# Side-chain swaps in a minibinder against a CATRA-associated small protein

An arginine on one of the target's helices stood out at this site, with three aromatic residues of the starting binder gathered around it. The target was a CATRA-Associated Small Protein domain-containing protein from Micromonosporaceae, and the binder was a 92-residue minibinder that met it with two helices.

Target sequence: MTTAREIIFRAVAEETDLLLSRVETWQLPPDRWPAVDAALAEVAGAMAAGDAAALRSAAALLESTGPGRITRLGAEPPQGPPPPIRDRIVRIAHRRSEPPPPSPESESDGND

Starting binder: VKIEKKRRILIVYARIVFRFFKRIIKYLIEELKKKKKKGKKEDEIKEIIKEFIKFYLDGIAEILAMLKEVLEEKKKKKKDSDDRDLDDYLAA

Modelled complex:
């Protein structure tokens, strides 16, 4: 039962990681990046929740914000992800790639 | 403009559903080979397959819901006397 959900989530997360790699290569007018960042926040939330359906929806939203055929006249020159957005992409990818280590973290000093 | 965004989201979501389905099948086959090698019961394998199918069908249901929204918005615009809305739908 739980194994099926783990298989599904791993597959969805792997496809999302591939999408995140493509987002790093996107060239968009600066006014488009806030919508990309909002979609990345949805991805991060779904990743943290381990929710494959939410992650699939967030990935679709993210891809829909990407490069299109239509470039408006007067649009600012395209650019790569601004630093805060690049940091978010890296954080999502590193969280996914971290193994669930059985390492006992006994260095906690703030025990209640 | 809003209809164009909804059409784009629908097309992208459908593409994502099929792309993710292919990856899920690949991982499922790999895991089923492991379980067969370890002698796992057929009932456990069938339950895994049912969960996979449910996830895919949930994606199809979302596509249909989005399509319904696009069609309802096109009906609102049909007060224009122009018949070309169907061709827009097929041109994607």
């Amino acid at each position: 039962m739980t194994t099926a959900r783990e298989i599904i989530f791993r597959a969805v997360a792997e496809e999302t990681d591939l999408l995140l790699s493509r987002v790093e290569t996107w060239q968009l007018p600066p006014d488009r990046w806030p919508a990309v960042d909002a979609a990345l926040a949805e991805v991060a939330g779904a990743m943290a929740a381990g929710d494959a359906a939410a992650l699939r929806s967030a990935a679709a939203l993210l891809e829909s914000t990407g490069p299109g055929r239509i470039t408006r006249l007067g649009a600012e020159p395209p650019q790569g992800p601004p630093p805060p957005i690049r940091d978010r992409i890296v954080r999502i990818a590193h969280r996914r790639s971290e193994p669930p280590p059985p390492s006992p973290e006994s260095e906690s000093d703030g025990n209640d | 403009v809003k209809i164009e965004k909804k059409r784009r989201i629908l097309i992208v979501y459908a593409r994502i559903v099929f792309r993710f389905f292919k990856r899920i099948i690949k991982y499922l086959i790999e895991e089923l080979k492991k379980k067969k090698k370890k002698g796992k019961k057929e009932d456990e394998i069938k339950e895994i397959i049912k969960e996979f199918i449910k996830f895919y069908l949930d994606g199809i249901a979302e596509i249909l819901a989005m399509l319904k929204e696009v069609l309802e918005e096109k009906k609102k615009k049909k007060k224009d006397s122009d018949d070309r809305d169907l061709d827009d739908y097929l041109a994607a």

Every structure and binding effect described here was computed, not measured. Each design was compared with the baseline, meaning the best binder up to that point. Residues are the binder's unless assigned to the target.

## Valine in place of Arg8, asparagine in place of Arg23, leucine in place of Tyr27

These three helix 1 swaps probably left the binder holding the target less tightly, according to the prediction. Asn23 hydrogen-bonded to the backbone of target Ala11 but gave up arginine's salt bridge to target Glu15. Leu27 lost tyrosine's contact with target Arg10, while Val8 rested against target Arg69. The missing charge pair was a plausible cause, though not an isolated one.

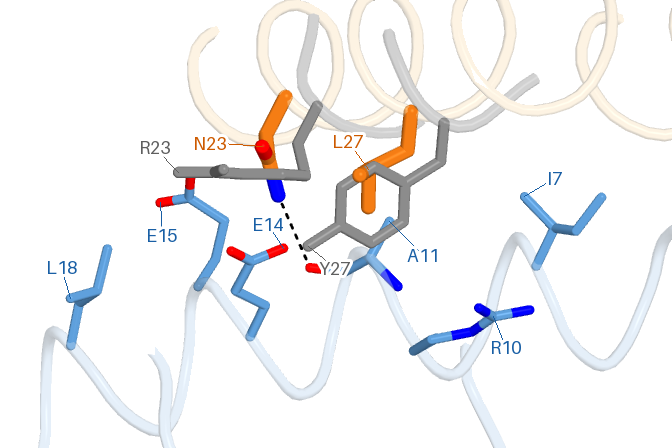
Asparagine in place of Arg23 and leucine in place of Tyr27, with old side chains gray, new ones orange, and target residues including Arg10, Ala11 and Glu15 blue. Only one of the repeated predictions is pictured each time, with dashes for its possible hydrogen bonds; the text counts only contacts that most of the models share.

## Glutamine in place of Glu62

The Gln62 variant was compared with the baseline, and its predicted binding was better. Neither side chain at this helix 2 position touched the target steadily. Nearby Asp58 gained a salt bridge to target Arg56, so any benefit was presumably indirect. Gln62 was carried forward.

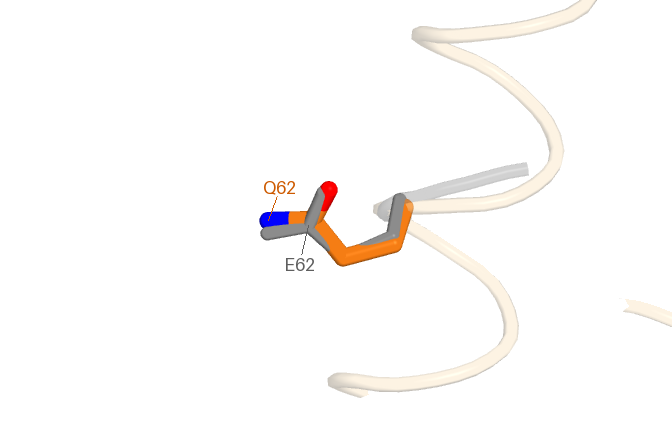
Glutamine in place of Glu62, with no target residue near enough to show.

## Methionine in place of Phe20, aspartate in place of Glu44

With Met20 and Asp44 swapped in, modelled binding ended up much like the baseline's. Methionine lay against target Val12, Glu15 and Arg56 as the ring had, suggesting that a flexible hydrophobic chain could do the same job. Position 44 had no lasting contact either way. Neither swap was kept.

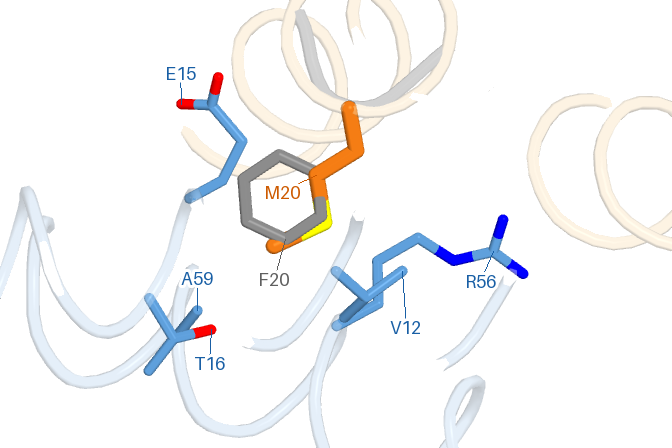
Methionine in place of Phe20, among target Val12, Glu15 and Arg56.

## Histidine in place of Arg8

Histidine here was predicted to leave binding about as tight as before. Arginine had hydrogen-bonded to the target backbone at Ser64 and Pro67. Histidine kept the first bond and leaned on that serine, so the longer reach seemed dispensable. The baseline stood.

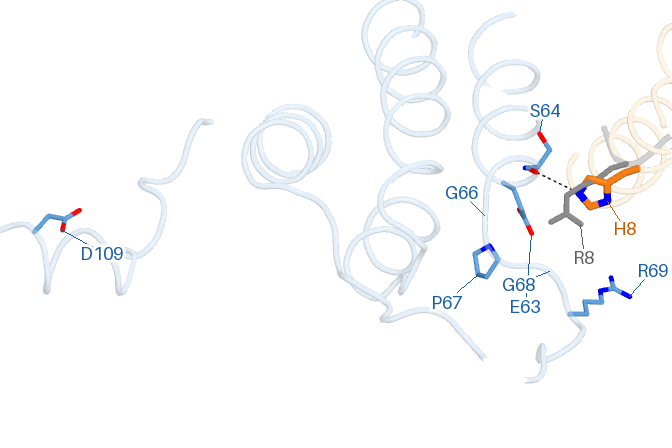
Histidine in place of Arg8, near target Ser64 and Pro67.

## Glutamate in place of Arg19 and Arg23, tryptophan in place of Tyr27

Set against the baseline, this triple variant was judged far worse in computed binding. Glu19 lost touch with the target, and Glu23 put a negative charge beside target Glu15, where there had been a salt bridge. Trp27 traded target Arg10 for target Glu14, and Glu31 lost its bridge to that arginine. Repulsion from the target's acidic patch likely contributed.

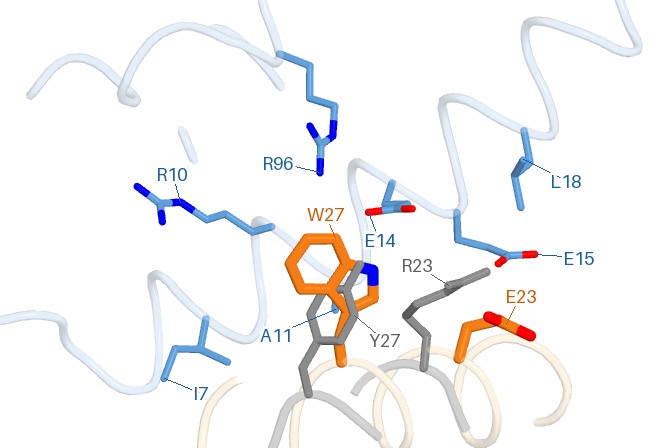
Tryptophan in place of Tyr27 and glutamate in place of Arg23, facing target Arg10, Ala11, Glu14 and Glu15.

## Tyrosine in place of Leu28, serine in place of Lys40, leucine in place of Phe55

Once Tyr28, Ser40 and Leu55 went in, the binder was predicted to be far weaker. It could not be placed reliably on the target, so there were no new contacts to read. Beforehand, Leu28 had only grazed target Ile7 and loop residue Lys40 had made no steady contact, whereas Phe55 had nestled among target Ile8, Val12, Ala52, Ala53 and Arg56. That made the lost ring the leading suspect.

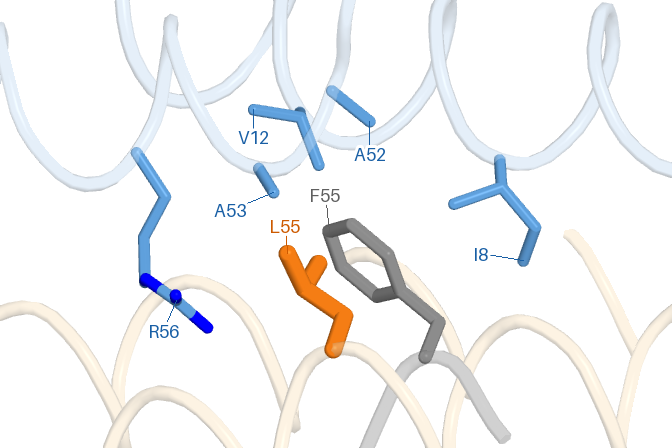
Leucine in place of Phe55, with target Ile8, Val12, Ala52, Ala53 and Arg56.

## Proline in place of Arg8, valine in place of Ile16

Pro8 and Val16 together probably loosened binding, as modelled. Valine still touched target Ala60, but proline made neither of arginine's hydrogen bonds to the target backbone. Arg15 also lost a salt bridge to target Glu63, although Gln62 gained a hydrogen bond to target Ser57. Proline lacks a backbone NH and may have disturbed helix 1.

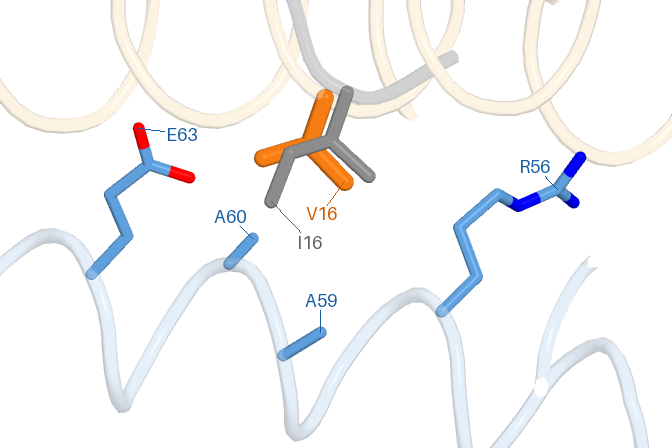
Valine in place of Ile16, beside target Ala59, Ala60 and Glu63.

## Glutamine in place of Arg8, lysine in place of Arg19, valine in place of Glu51

This variant's predicted binding was judged roughly equivalent to the baseline's, and it was not adopted. Lys19 preserved the positive charge against target Glu15, and Val51 still met target Ala4. Gln8 merely brushed target Arg69. Tyr13 and Asp58 lost their polar links to target Arg56, as did Glu31 to target Arg10, while Ile24 gained target Val12. The contacts did not explain why those losses cost so little.

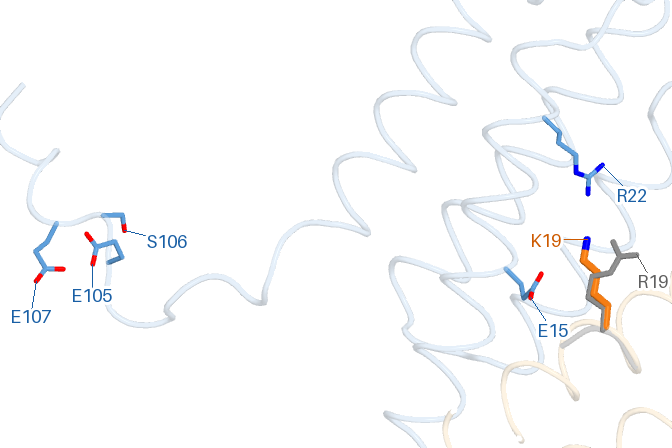
Lysine in place of Arg19, near target Glu15 and Arg22.

## Aspartate in place of Lys5, alanine in place of Val12, tyrosine in place of Glu31

Swapping in Asp5, Ala12 and Tyr31 produced a stronger predicted binder. Position 5 stayed off the interface, and Ala12 kept target Glu63 and Ser64 while releasing target Ala60. Tyr31 gave up the salt bridge to target Arg10 and lay across target Thr3 and Ile7.

Elsewhere, Arg23 gained a bridge to target Glu14, Ile16 reached target Arg56 and Ile24 reached target Val12, though the Asp58 bridge disappeared. Helix 1 may have settled more snugly, but no single swap could be credited. All three joined the baseline.

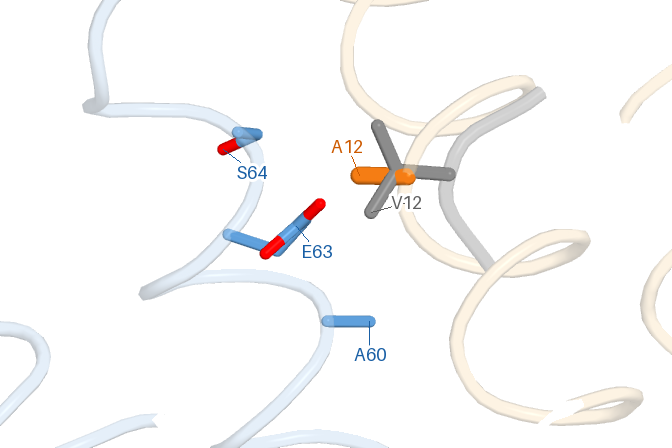
Alanine in place of the binder's Val12, opposite target Ala60, Glu63 and Ser64.

## Glutamate in place of Tyr13

Glu13 was expected to leave the binder less tightly attached. Tyrosine had both pressed against target Arg56 and hydrogen-bonded to it. Glutamate, despite its complementary charge, formed no salt bridge there and touched only target Ala60. Arg23 and Tyr27 also lost polar links to target Glu14. Tyrosine's reach and flat surface apparently suited the arginine better.

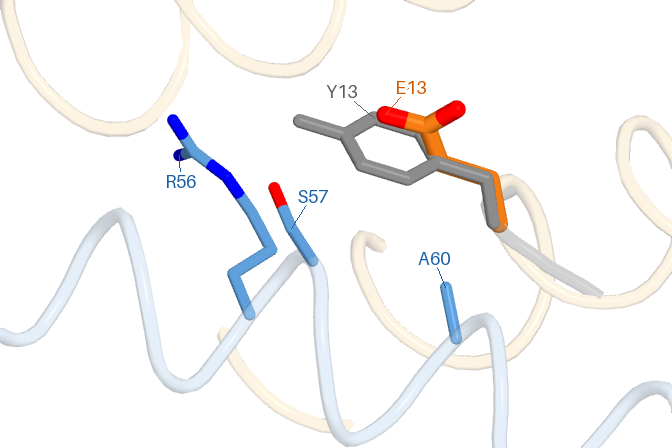
Glutamate in place of Tyr13, by target Arg56, Ser57 and Ala60.

## Tryptophan in place of Ile16, glutamine in place of Arg19

The Trp16 and Gln19 variant was weighed against the baseline, and its computed binding was worse. Tryptophan hydrogen-bonded to target Glu63, but left target Arg56 and Ala59 for target Glu15 and Leu19. Gln19 hydrogen-bonded to target Glu15 yet could not replace the salt bridge to target Glu63. Either the extra bulk or the lost charge could have been responsible.

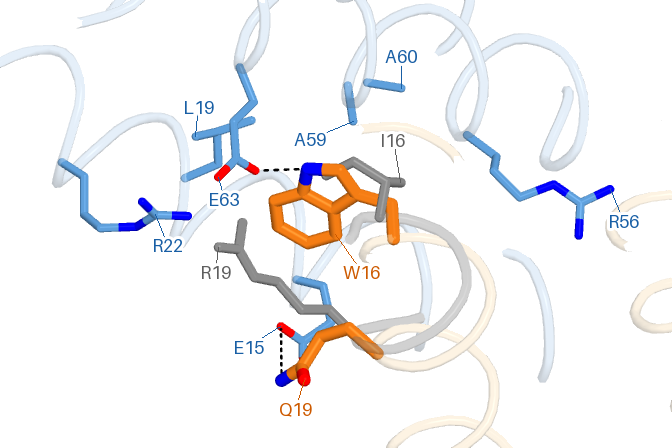
Tryptophan in place of Ile16 and glutamine in place of Arg19, with target Glu15, Leu19, Ala60 and Glu63.

## Leucine in place of Ile48, histidine in place of Phe55

With these two helix 2 swaps, the binder ended up far weaker in the prediction. Leu48 kept target Ala4 and added target Ile7. His55 made an extra hydrogen bond to target Arg56 but stopped packing against target Val12, Ala53 and Arg56. A smaller, polar ring seemed a poor filler for this largely nonpolar pocket.

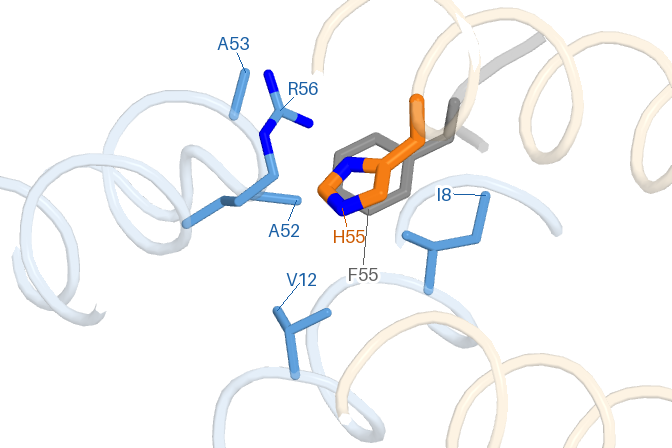
Histidine in place of Phe55, amid target Ile8, Val12, Ala52 and Arg56.

## Phenylalanine in place of Ile16

Phe16 alone probably left binding much looser, going by the model. Isoleucine had fitted against target Arg56, Ala59, Ala60 and Glu63. The ring lost the last two and reached toward target Glu15, while Arg15 and Arg23 each lost a salt bridge. The surface over the target's alanines appeared to leave too little room for an aromatic group.

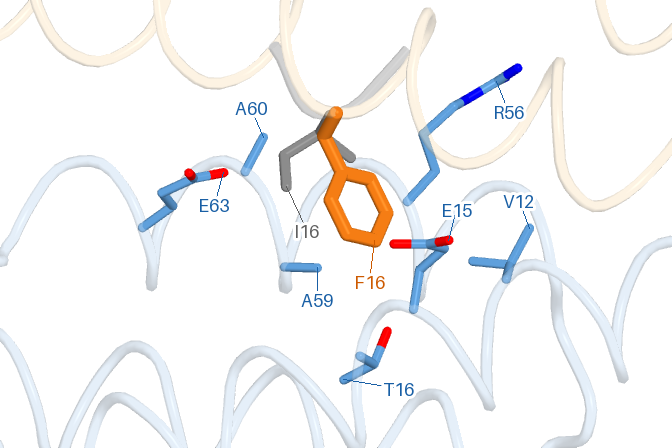
Phenylalanine in place of Ile16, near target Glu15, Arg56, Ala59 and Ala60.

## Glutamate in place of Arg23, leucine in place of Tyr27 and Phe55

Compared with the baseline, this design's predicted binding was judged far worse. Glu23 replaced salt bridges to target Glu14 and Glu15 with a like-charge approach to the latter. Leu27 lost a hydrogen bond to target Glu14, Leu55 fell short of target Ile8 and Val12, and Tyr13 let go of target Arg56. Both charge pairing and packing suffered, and their shares could not be separated.

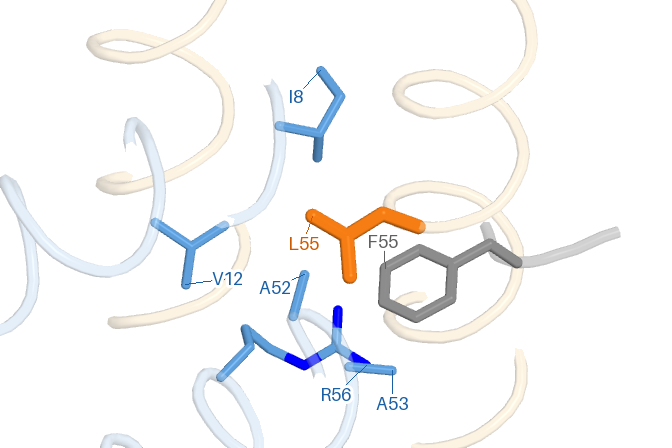
Leucine in place of Phe55, alongside target Ile8, Val12, Ala52 and Ala53.

## Glutamate in place of Ile9, valine in place of Ile16

After Glu9 and Val16 were swapped in, computed binding stayed close to the baseline's, and neither was retained. Position 9 only skimmed target Ser64 in either form. Valine kept target Arg56, Ala59 and Ala60, losing only target Glu63. This tolerance hinted that proline had been the greater problem in the earlier Val16 design.

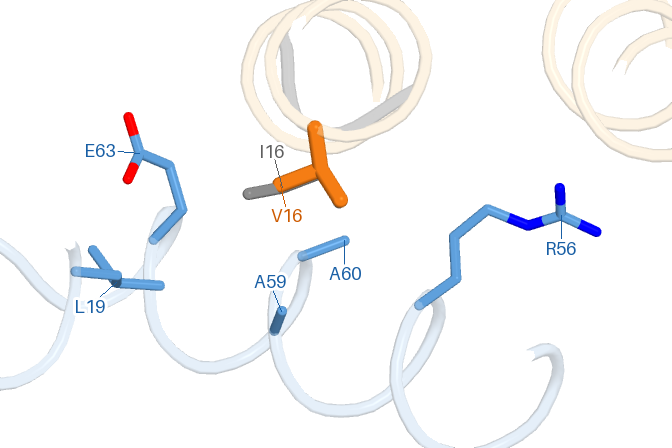
Valine in place of Ile16, against target Arg56, Ala59 and Ala60.

## Methionine in place of Phe20, valine in place of Phe52

Met20 with Val52 was predicted to leave the binder gripping more tightly, and both were kept. Methionine again preserved the contacts with target Val12, Glu15 and Arg56. Val52 held target Ile8 but dropped target Ala4 and Ile7, and Ile48 gained target Thr3. Other contacts vanished, including Arg23's bridge to target Glu14, so the gain had no clear explanation. Met20 had looked neutral on an earlier baseline, which pointed tentatively to Val52 or the pairing.

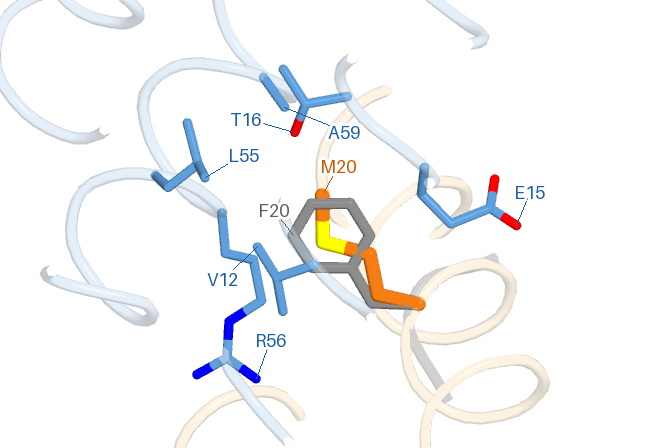
Methionine in place of Phe20, surrounded by target Val12, Glu15, Arg56 and Ala59.

## What this target wants from a binder

That last design was the best overall, with predicted binding far better than the start. It carried Asp5, Ala12, Met20, Tyr31, Val52 and Gln62.

Final binder: VKIEDKRRILIAYARIVFRMFKRIIKYLIEYLKKKKKKGKKEDEIKEIIKEVIKFYLDGIAQILAMLKEVLEEKKKKKKDSDDRDLDDYLAA

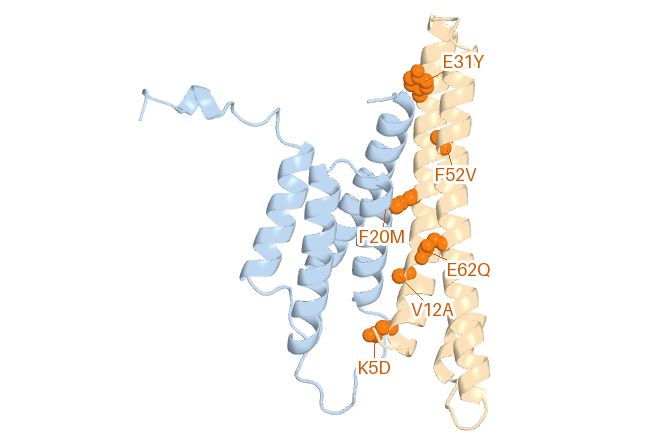
The final complex, with the target pale blue, the binder pale orange and the changed side chains as orange spheres.

The predictions favored a large nonpolar ring at position 55, between target Ile8, Val12 and Arg56, and tyrosine at 13 against that same arginine. Position 16 suited a compact branched side chain, isoleucine or valine, and position 20 accepted methionine or phenylalanine. Positive charges at 19 and 23 complemented the target's glutamates, while Ile24, Tyr27, Tyr31, Ile48 and Val52 covered the target helix from Thr3 to Ala11.

The clearest things to avoid, each tested alone, were phenylalanine at 16 and glutamate at 13. On the less direct evidence of combined swaps, the predictions also disfavored acids at 19 and 23, leucine or histidine at 55, tryptophan at 16, proline at 8 and replacing Tyr27.